Client: What chemical problem does this site on the addiction module antitoxin from Chloroflexota pose for a nanobody?

The target sequence is MYKLTFIPEVENDLKPLDISIRKRILGKVQWLSNHAHELPHEPLSGQWAGTYKLRVGDYRIVYDINHKQKTLIVYAIGHHREIYK

The starting nanobody is QVQLVESGGGLVQAGGSLRLSCAASGRTRRIGYMGWFRQAQGKEREFVATIRRYEDNTYYTNSVKGRFTISRDDATNTVYLQMNSLKPEDTAIYYCAALKGYHNEDYTSPGSYDYWGQGTQVTVSS

Co-folded model of the target and the binder:
Amino acid sequence: MYKLTFIPEVENDLKPLDISIRKRILGKVQWLSNHAHELPHEPLSGQWAGTYKLRVGDYRIVYDINHKQKTLIVYAIGHHREIYK
Amino acid sequence: QVQLVESGGGLVQAGGSLRLSCAASGRTRRIGYMGWFRQAQGKEREFVATIRRYEDNTYYTNSVKGRFTISRDDATNTVYLQMNSLKPEDTAIYYCAALKGYHNEDYTSPGSYDYWGQGTQVTVSS
Repeated sequence: MYKLTFIPEVENDLKPLDISIRKRILGKVQWLSNHAHELPHEPLSGQWAGTYKLRVGDYRIVYDINHKQKTLIVYAIGHHREIYK
Repeated sequence: QVQLVESGGGLVQAGGSLRLSCAASGRTRRIGYMGWFRQAQGKEREFVATIRRYEDNTYYTNSVKGRFTISRDDATNTVYLQMNSLKPEDTAIYYCAALKGYHNEDYTSPGSYDYWGQGTQVTVSS
């Protein structure tokens, strides 16, 4: 089980989302942290190279993972059309 | 795509104080450490201090402990270096630096840092 951390800017990412989408995203991120050691993580390229994405409907969660320290850090949450800008 | 802008350097008498500032702009979300290095004439760039973002973890080189204090304002993405009891040996160009990631263990090495400011001169006269 990995320690889940959100950087503070993610609160502003979540604030405009309606409650049902927010709950789905947070639930999926918790699931990700619980299974992090066994999952194939989907890498990003470009400005986000070295990080990964998790998909929830039209939304994406950008995160990093450290297997030695067993930590997962969420850097950004947003609509797939906006988040990589 | 992170820009670092230093300010606050200058000329000061030994025993005096200066406060350096470094503002980060651009895509700062991945920045896990921000800190200061310095380079005296004819010497290699050396670690001074760094702070891990969103945490109270501060790190200093031994020669500045007790005299320098690093702090951070998360709302403005700005770090500060309060330099007290300055000595002529502190004379150098001071560079702000930013390191991507929150898991990096090599935060005292200049080679680990991804972004650098232009530098600000600090001169301490006797």

Consultant: The site mixes aliphatic and aromatic side chains with acidic and other polar groups, so a binder must cover greasy surface while satisfying its polar neighbors. The structures and outcomes discussed here are computed predictions, plausible but never measured.

In the binder's CDR1, Arg27 hydrogen-bonds to target Gln47, Arg29 forms a salt bridge with target Asp13, and Arg30 lies against target Trp48 and Tyr75. In CDR2, Arg53 pairs with target Glu9, and Tyr54 covers target Ile7 and Pro8. In CDR3, Tyr102 and His103 rest on the target's strands.

Client: What happens with binder arginine 29 to lysine and arginine 30 to phenylalanine?

Consultant: The pair is expected to hurt, so the starting design stays. Besides pairing with target Asp13, Arg29 hydrogen-bonds to the backbone of target Tyr75, while Arg30 bonds to the backbone of target Gln47 and Ala49. Lysine offers fewer hydrogen-bond donors and the phenylalanine ring none, which may matter, but the variant cannot be placed reliably.

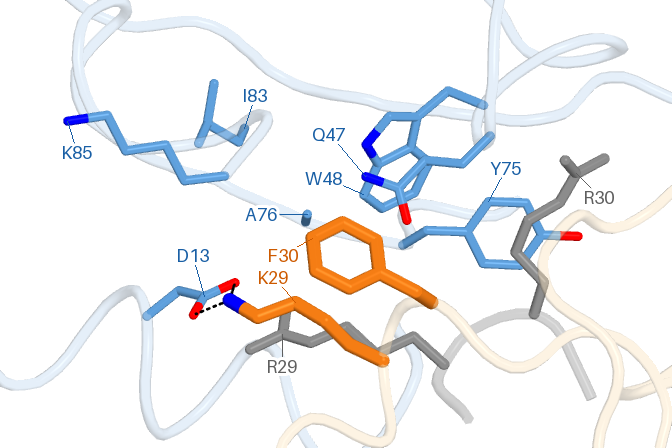
Arginine 29 to lysine and arginine 30 to phenylalanine near target Asp13, Trp48 and Tyr75, with old side chains gray, new ones orange and target residues blue. The close-ups each come from a single predicted structure, whose polar contacts are dashed; the text counts only contacts that most of the models share.

Client: And arginine 27 to tyrosine with arginine 29 to phenylalanine?

Consultant: This design ranks far worse than the start. Its contacts are uncertain, but phenylalanine cannot form the salt bridge to target Asp13, and tyrosine may not reproduce the bond to target Gln47.

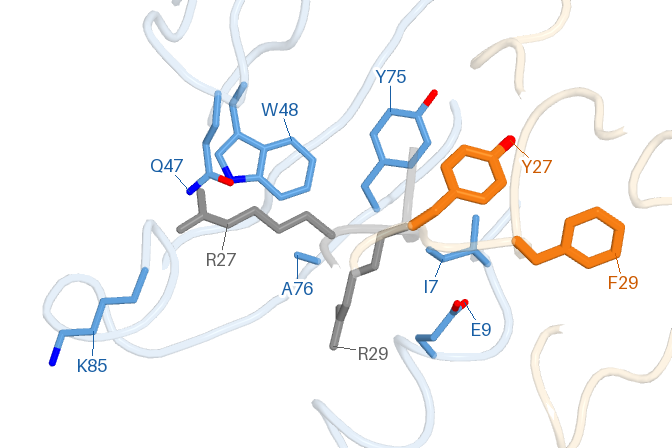
Arginine 27 to tyrosine and arginine 29 to phenylalanine, overlaid on the earlier pose near target Ile7, Gln47 and Trp48.

Client: What about arginine 29 to tyrosine with glutamate 105 to threonine?

Consultant: Predicted affinity decreases sharply from the start, and no dependable pose emerges. Glu105 only grazes target Gln69, so losing Arg29's charge seems the likelier cause, though the substitutions are not separated.

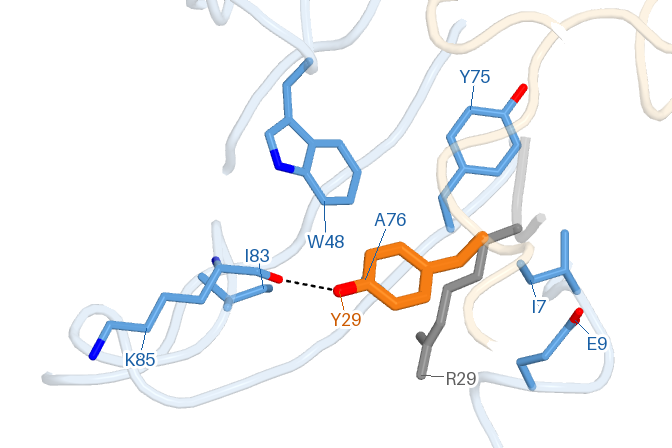
Arginine 29 to tyrosine near target Ile7, Glu9 and Tyr75.

Client: Arginine 29 to aspartate, with arginine 53 to lysine?

Consultant: That scores far below the start. The arginines pair with target Asp13 and Glu9, respectively. Lysine keeps a positive charge, but aspartate would plausibly be repelled by this acidic helix. The modelled arrangement is too uncertain to confirm that.

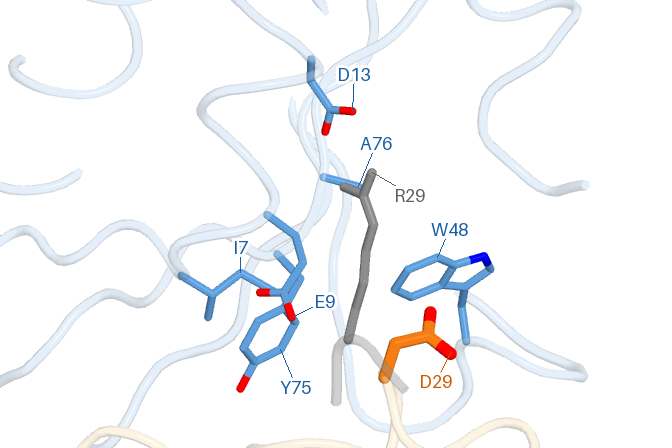
Arginine 29 to aspartate near target Glu9 and Asp13.

Client: How about arginine 27 to alanine and histidine 103 to leucine?

Consultant: It ranks about level with the start, which remains the best design so far. Ala27 loses the hydrogen bond to target Gln47. Where His103 meets target Asn66 and Thr71, Leu103 also reaches Ile65 and Ile73, and its backbone bonds to target Asn66 and Gln69. Binder Glu105 gains a bond to that glutamine too. Gains in one loop may offset the loss in the other.

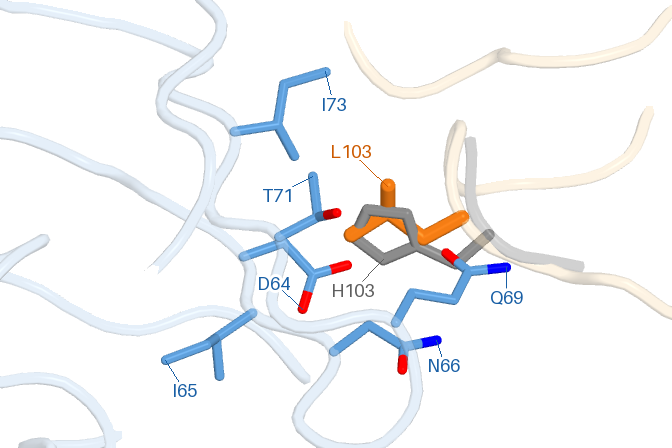
Histidine 103 to leucine among target Ile65, Asn66, Thr71 and Ile73.

Client: And arginine 53 to tyrosine with histidine 103 to phenylalanine?

Consultant: This is predicted to bind better than the start, and both substitutions carry forward. Phe103 gives up histidine's hydrogen bond to target Thr71 but spreads across target Asp64, Ile65, Asn66, Thr71 and Ile73. Nearby, Tyr102's backbone gains a bond to target Tyr75, and Glu105 gains one to target Gln69. Tyr53 loses the salt bridge to target Glu9 and finds no lasting contact, so I suspect that better hydrophobic packing on the strands outweighs the losses.

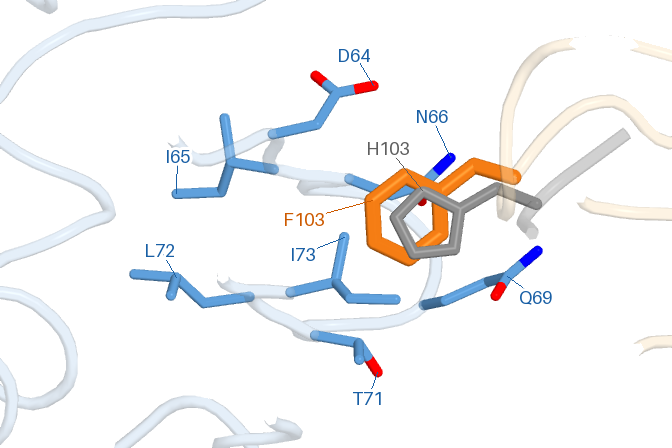
Histidine 103 to phenylalanine among target Asp64, Ile65, Asn66, Thr71 and Ile73.

Client: What of tyrosine 54 to asparagine and tyrosine 102 to lysine?

Consultant: Together they are expected to hurt badly relative to the best design so far. Tyr54 covers target Ile7 and Pro8, and Tyr102 lies on target Ile73. A small amide and a charged chain probably suit those nonpolar surfaces poorly, though the variant's placement is unresolved.

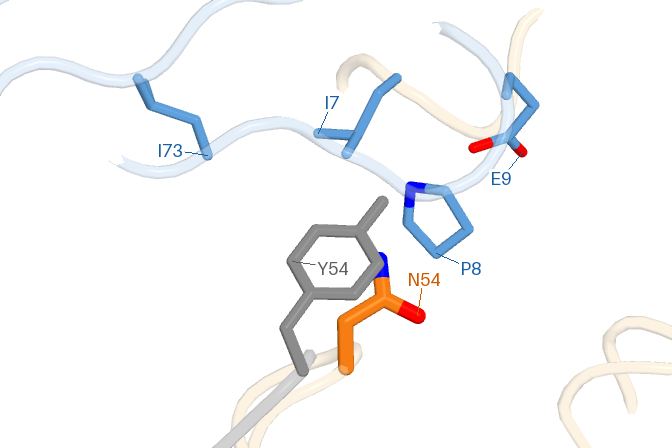
Tyrosine 54 to asparagine, overlaid on the earlier pose near target Ile7, Pro8 and Glu9.

Client: Arginine 27 to lysine, with phenylalanine 103 to methionine?

Consultant: It ranks worse than the best design so far. Lys27 loses the bond to target Gln47, and Met103 only skims target Asp64, Ile65 and Asn66. Other contacts shift: binder Asp74 meets target Pro8, and Tyr102's backbone bonds to target Asn66 instead of Tyr75. A flexible chain may seat CDR3 less firmly than a ring, although either substitution could contribute.

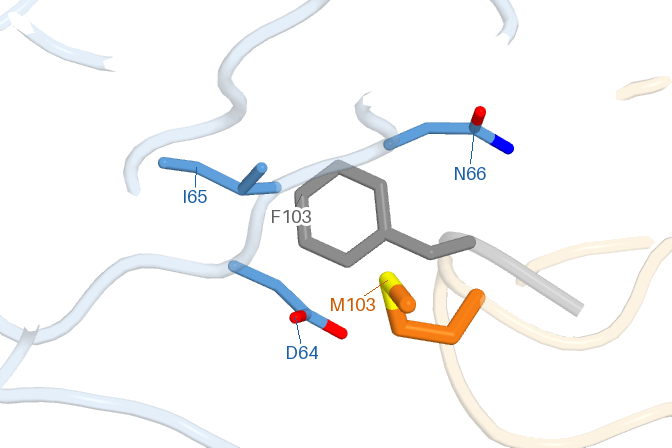
Phenylalanine 103 to methionine near target Asp64, Ile65 and Asn66, with the old binder overlaid on the new pose.

Client: What about arginine 30 to lysine and serine 109 to glutamate?

Consultant: Predicted affinity increases, making this the best design so far. Lys30 no longer touches target Thr51 but keeps the packing against target Trp48 and Tyr75 and the bond to Ala49's backbone. Like arginine, it offers a hydrocarbon stem for the rings and a donor at its tip. Tyr102 gains packing against target Tyr75, while position 109 has no stable contact before or after. These small changes do not establish which substitution helps.

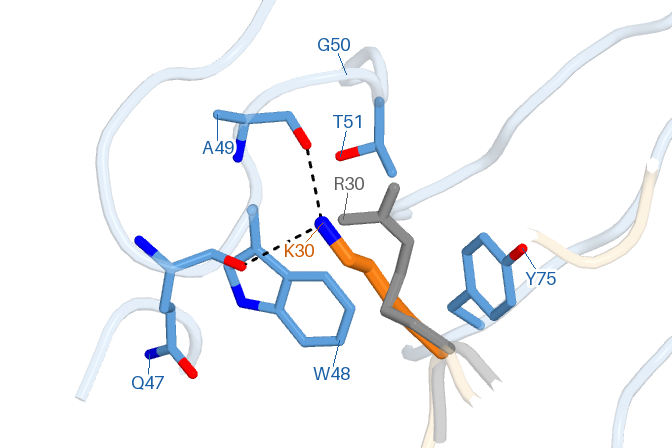
Arginine 30 to lysine near target Trp48, Ala49, Thr51 and Tyr75.

Client: And tyrosine 54 to lysine with phenylalanine 103 to valine?

Consultant: That scores far below the best design so far, with no trustworthy pose. Tyr54 at this stage covers target Ile7, Pro8 and Glu9 and hydrogen-bonds to that glutamate. Lysine might complement the charge but lacks a flat face, and valine is probably too short to span the strands as Phe103 does.

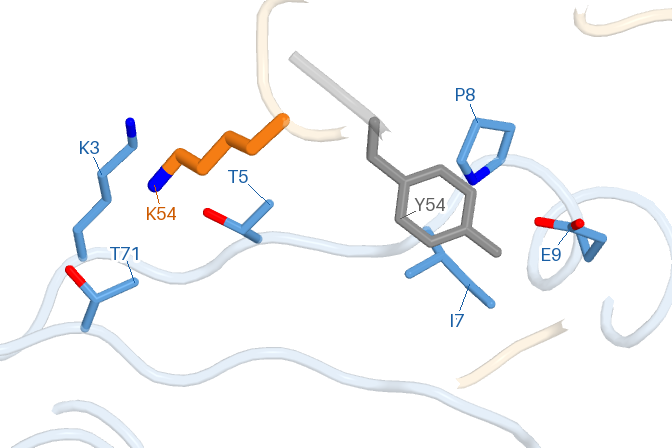
Tyrosine 54 to lysine, overlaid on the earlier pose near target Ile7, Pro8 and Glu9.

Client: How does arginine 29 to isoleucine fare with phenylalanine 103 to tyrosine?

Consultant: It is predicted to bind far worse than the best design so far. Isoleucine cannot replace arginine's polar bonds to target Asp13 and Tyr75, and tyrosine's hydroxyl may fit poorly where Phe103 sits. Without a reliable structure, both remain inferences.

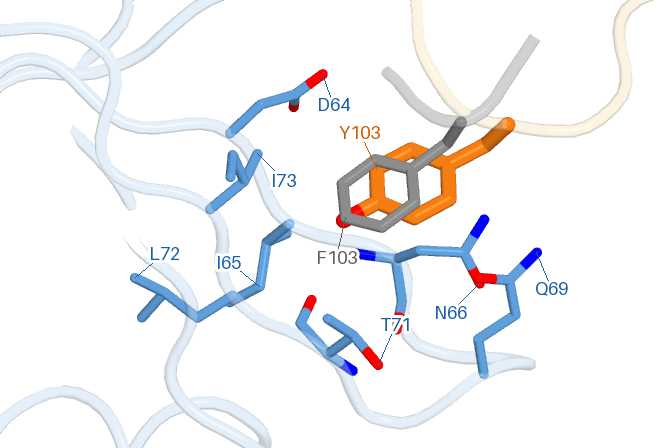
Phenylalanine 103 to tyrosine, overlaid on the earlier pose near target Ile65, Asn66 and Ile73.

Client: Arginine 52 to lysine, with aspartate 114 to asparagine?

Consultant: The pair is expected to help, and this becomes the best design so far. Neither position holds a steady contact with the target before or after, so the contacts do not explain the gain.

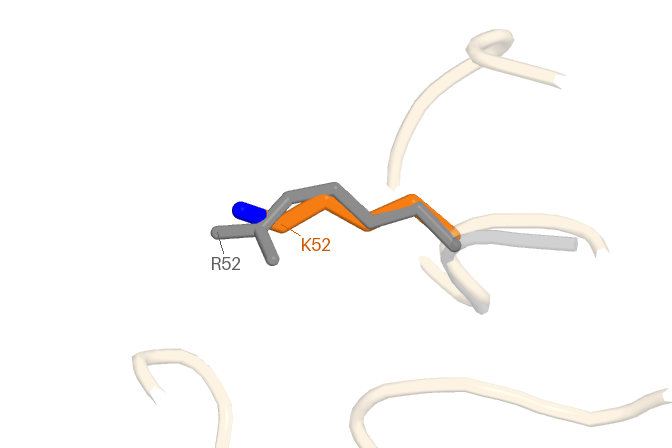
Arginine 52 to lysine, with no target residue close enough to draw.

Client: What about lysine 30 to arginine and tyrosine 102 to leucine?

Consultant: Predicted affinity decreases greatly against the best design so far. Arg30 keeps lysine's contacts and regains target Thr51. Leu102 still touches target Ile73 but loses both the packing and the backbone bond with target Tyr75, and Tyr54 stops packing against target Glu9. Since earlier designs accommodate Arg30, losing the ring at 102 is the likelier cause.

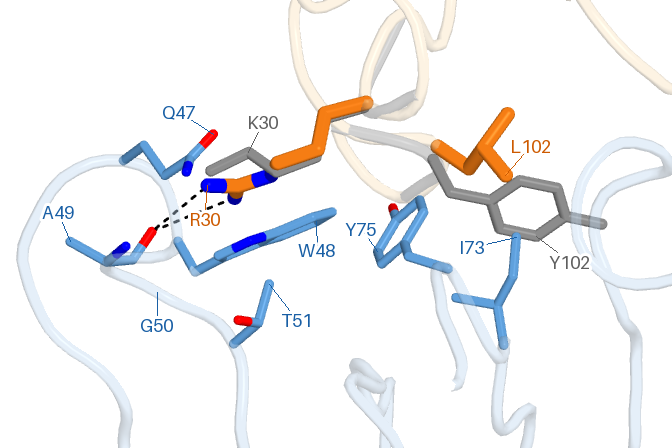
Lysine 30 to arginine and tyrosine 102 to leucine near target Trp48, Thr51, Ile73 and Tyr75.

Client: And glycine 101 to serine with tyrosine 102 to glutamate?

Consultant: This ranks far worse than the best design so far, and its position on the target is unclear. Glutamate would put a charge where the ring covers target Ile73 and Tyr75. Gly101 only brushes that tyrosine, but serine could restrict the loop's shape.

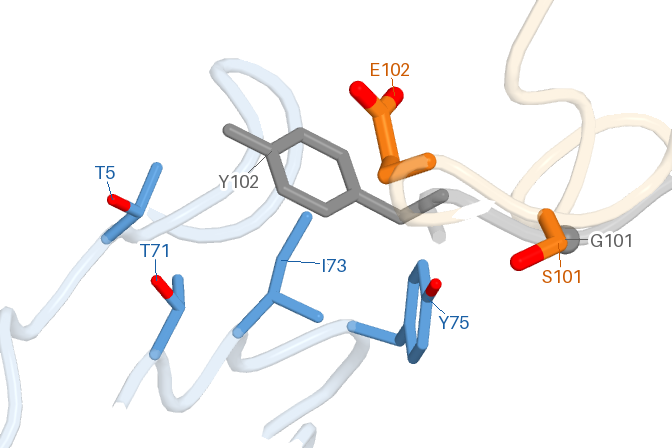
Glycine 101 to serine and tyrosine 102 to glutamate near target Ile73 and Tyr75.

Client: Lysine 30 to leucine, with tyrosine 54 to asparagine?

Consultant: The design scores far below the best design so far. Leu30 still lies against target Trp48 and Tyr75 but loses the bond to Ala49's backbone, and Asn54 keeps none of tyrosine's contacts. Binder Gln1 picks up target Gln47, while Arg27 loses its bond there and Tyr102 loses its bond to target Tyr75. Both the missing donor and the missing ring may contribute.

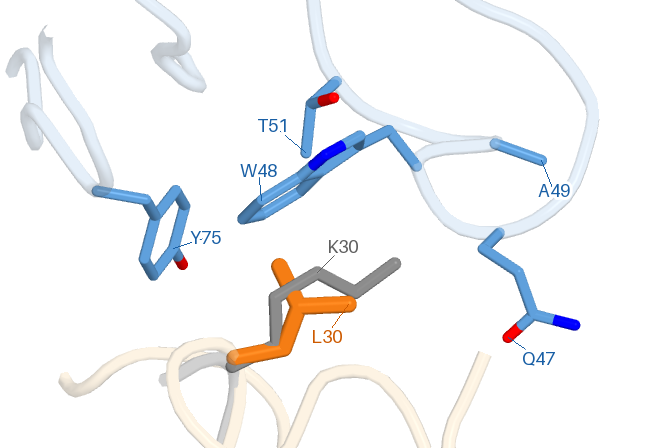
Lysine 30 to leucine near target Trp48, Ala49 and Tyr75.

Client: And arginine 29 to isoleucine with lysine 30 to leucine?

Consultant: They are expected to hurt severely, so the best design so far stands. No credible pose emerges, but these hydrocarbon side chains cannot supply the salt bridge to target Asp13 or the bonds to the backbone of target Tyr75 and Ala49. Packing alone seems insufficient here.

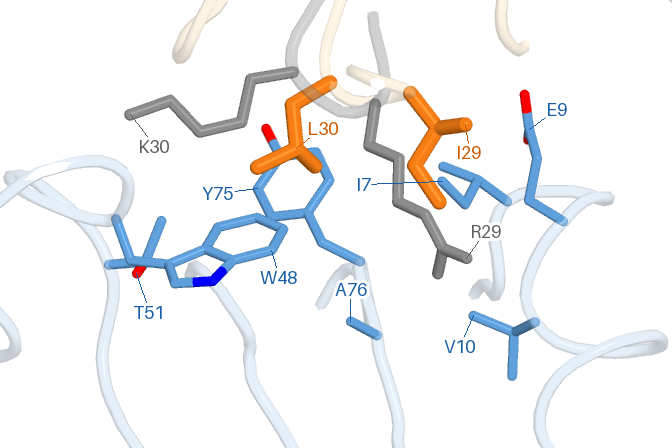
Arginine 29 to isoleucine and lysine 30 to leucine, overlaid on the earlier pose near target Ile7, Trp48 and Tyr75.

Client: Which design is best overall?

Consultant: The one carrying Lys30, Lys52, Tyr53, Phe103, Glu109 and Asn114. It is predicted to bind far better than the start, and its interface is modelled with confidence.

Its sequence is QVQLVESGGGLVQAGGSLRLSCAASGRTRKIGYMGWFRQAQGKEREFVATIKYYEDNTYYTNSVKGRFTISRDDATNTVYLQMNSLKPEDTAIYYCAALKGYFNEDYTEPGSYNYWGQGTQVTVSS

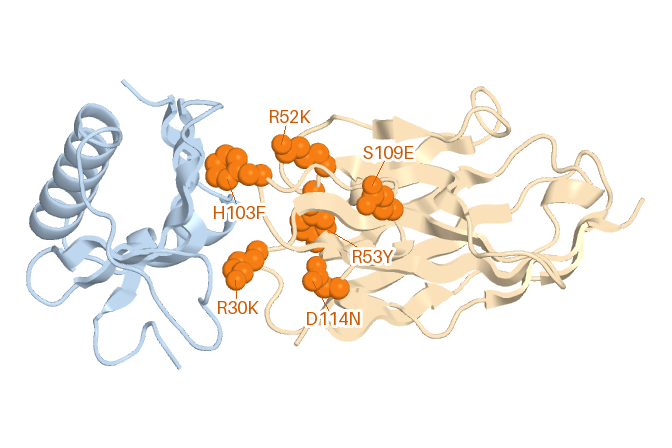
The whole final complex, with the target pale blue, the binder pale orange and side chains that differ from the start as orange spheres.

Client: So what does this target want from a binder?

Consultant: The substitutions all come in pairs, so preferences at single positions are inferred. In CDR1, the predictions favor long, positive hydrogen-bond donors: arginine at 29 for target Asp13 and the Tyr75 backbone, and lysine or arginine at 30 to lie along target Trp48 and Tyr75 and reach Ala49. Arg27 bonds to target Gln47 but appears less essential.

Elsewhere they favor aromatic rings: tyrosine at 54 over target Ile7, Pro8 and Glu9, tyrosine at 102 on target Ile73 and Tyr75, and phenylalanine at 103 across the strands around target Ile65 and Ile73. The salt bridge from binder position 53 seems dispensable. The predictions argue against replacing Arg29, even with lysine, against a purely hydrophobic residue at 30, and against trading those rings for smaller, more flexible or charged side chains.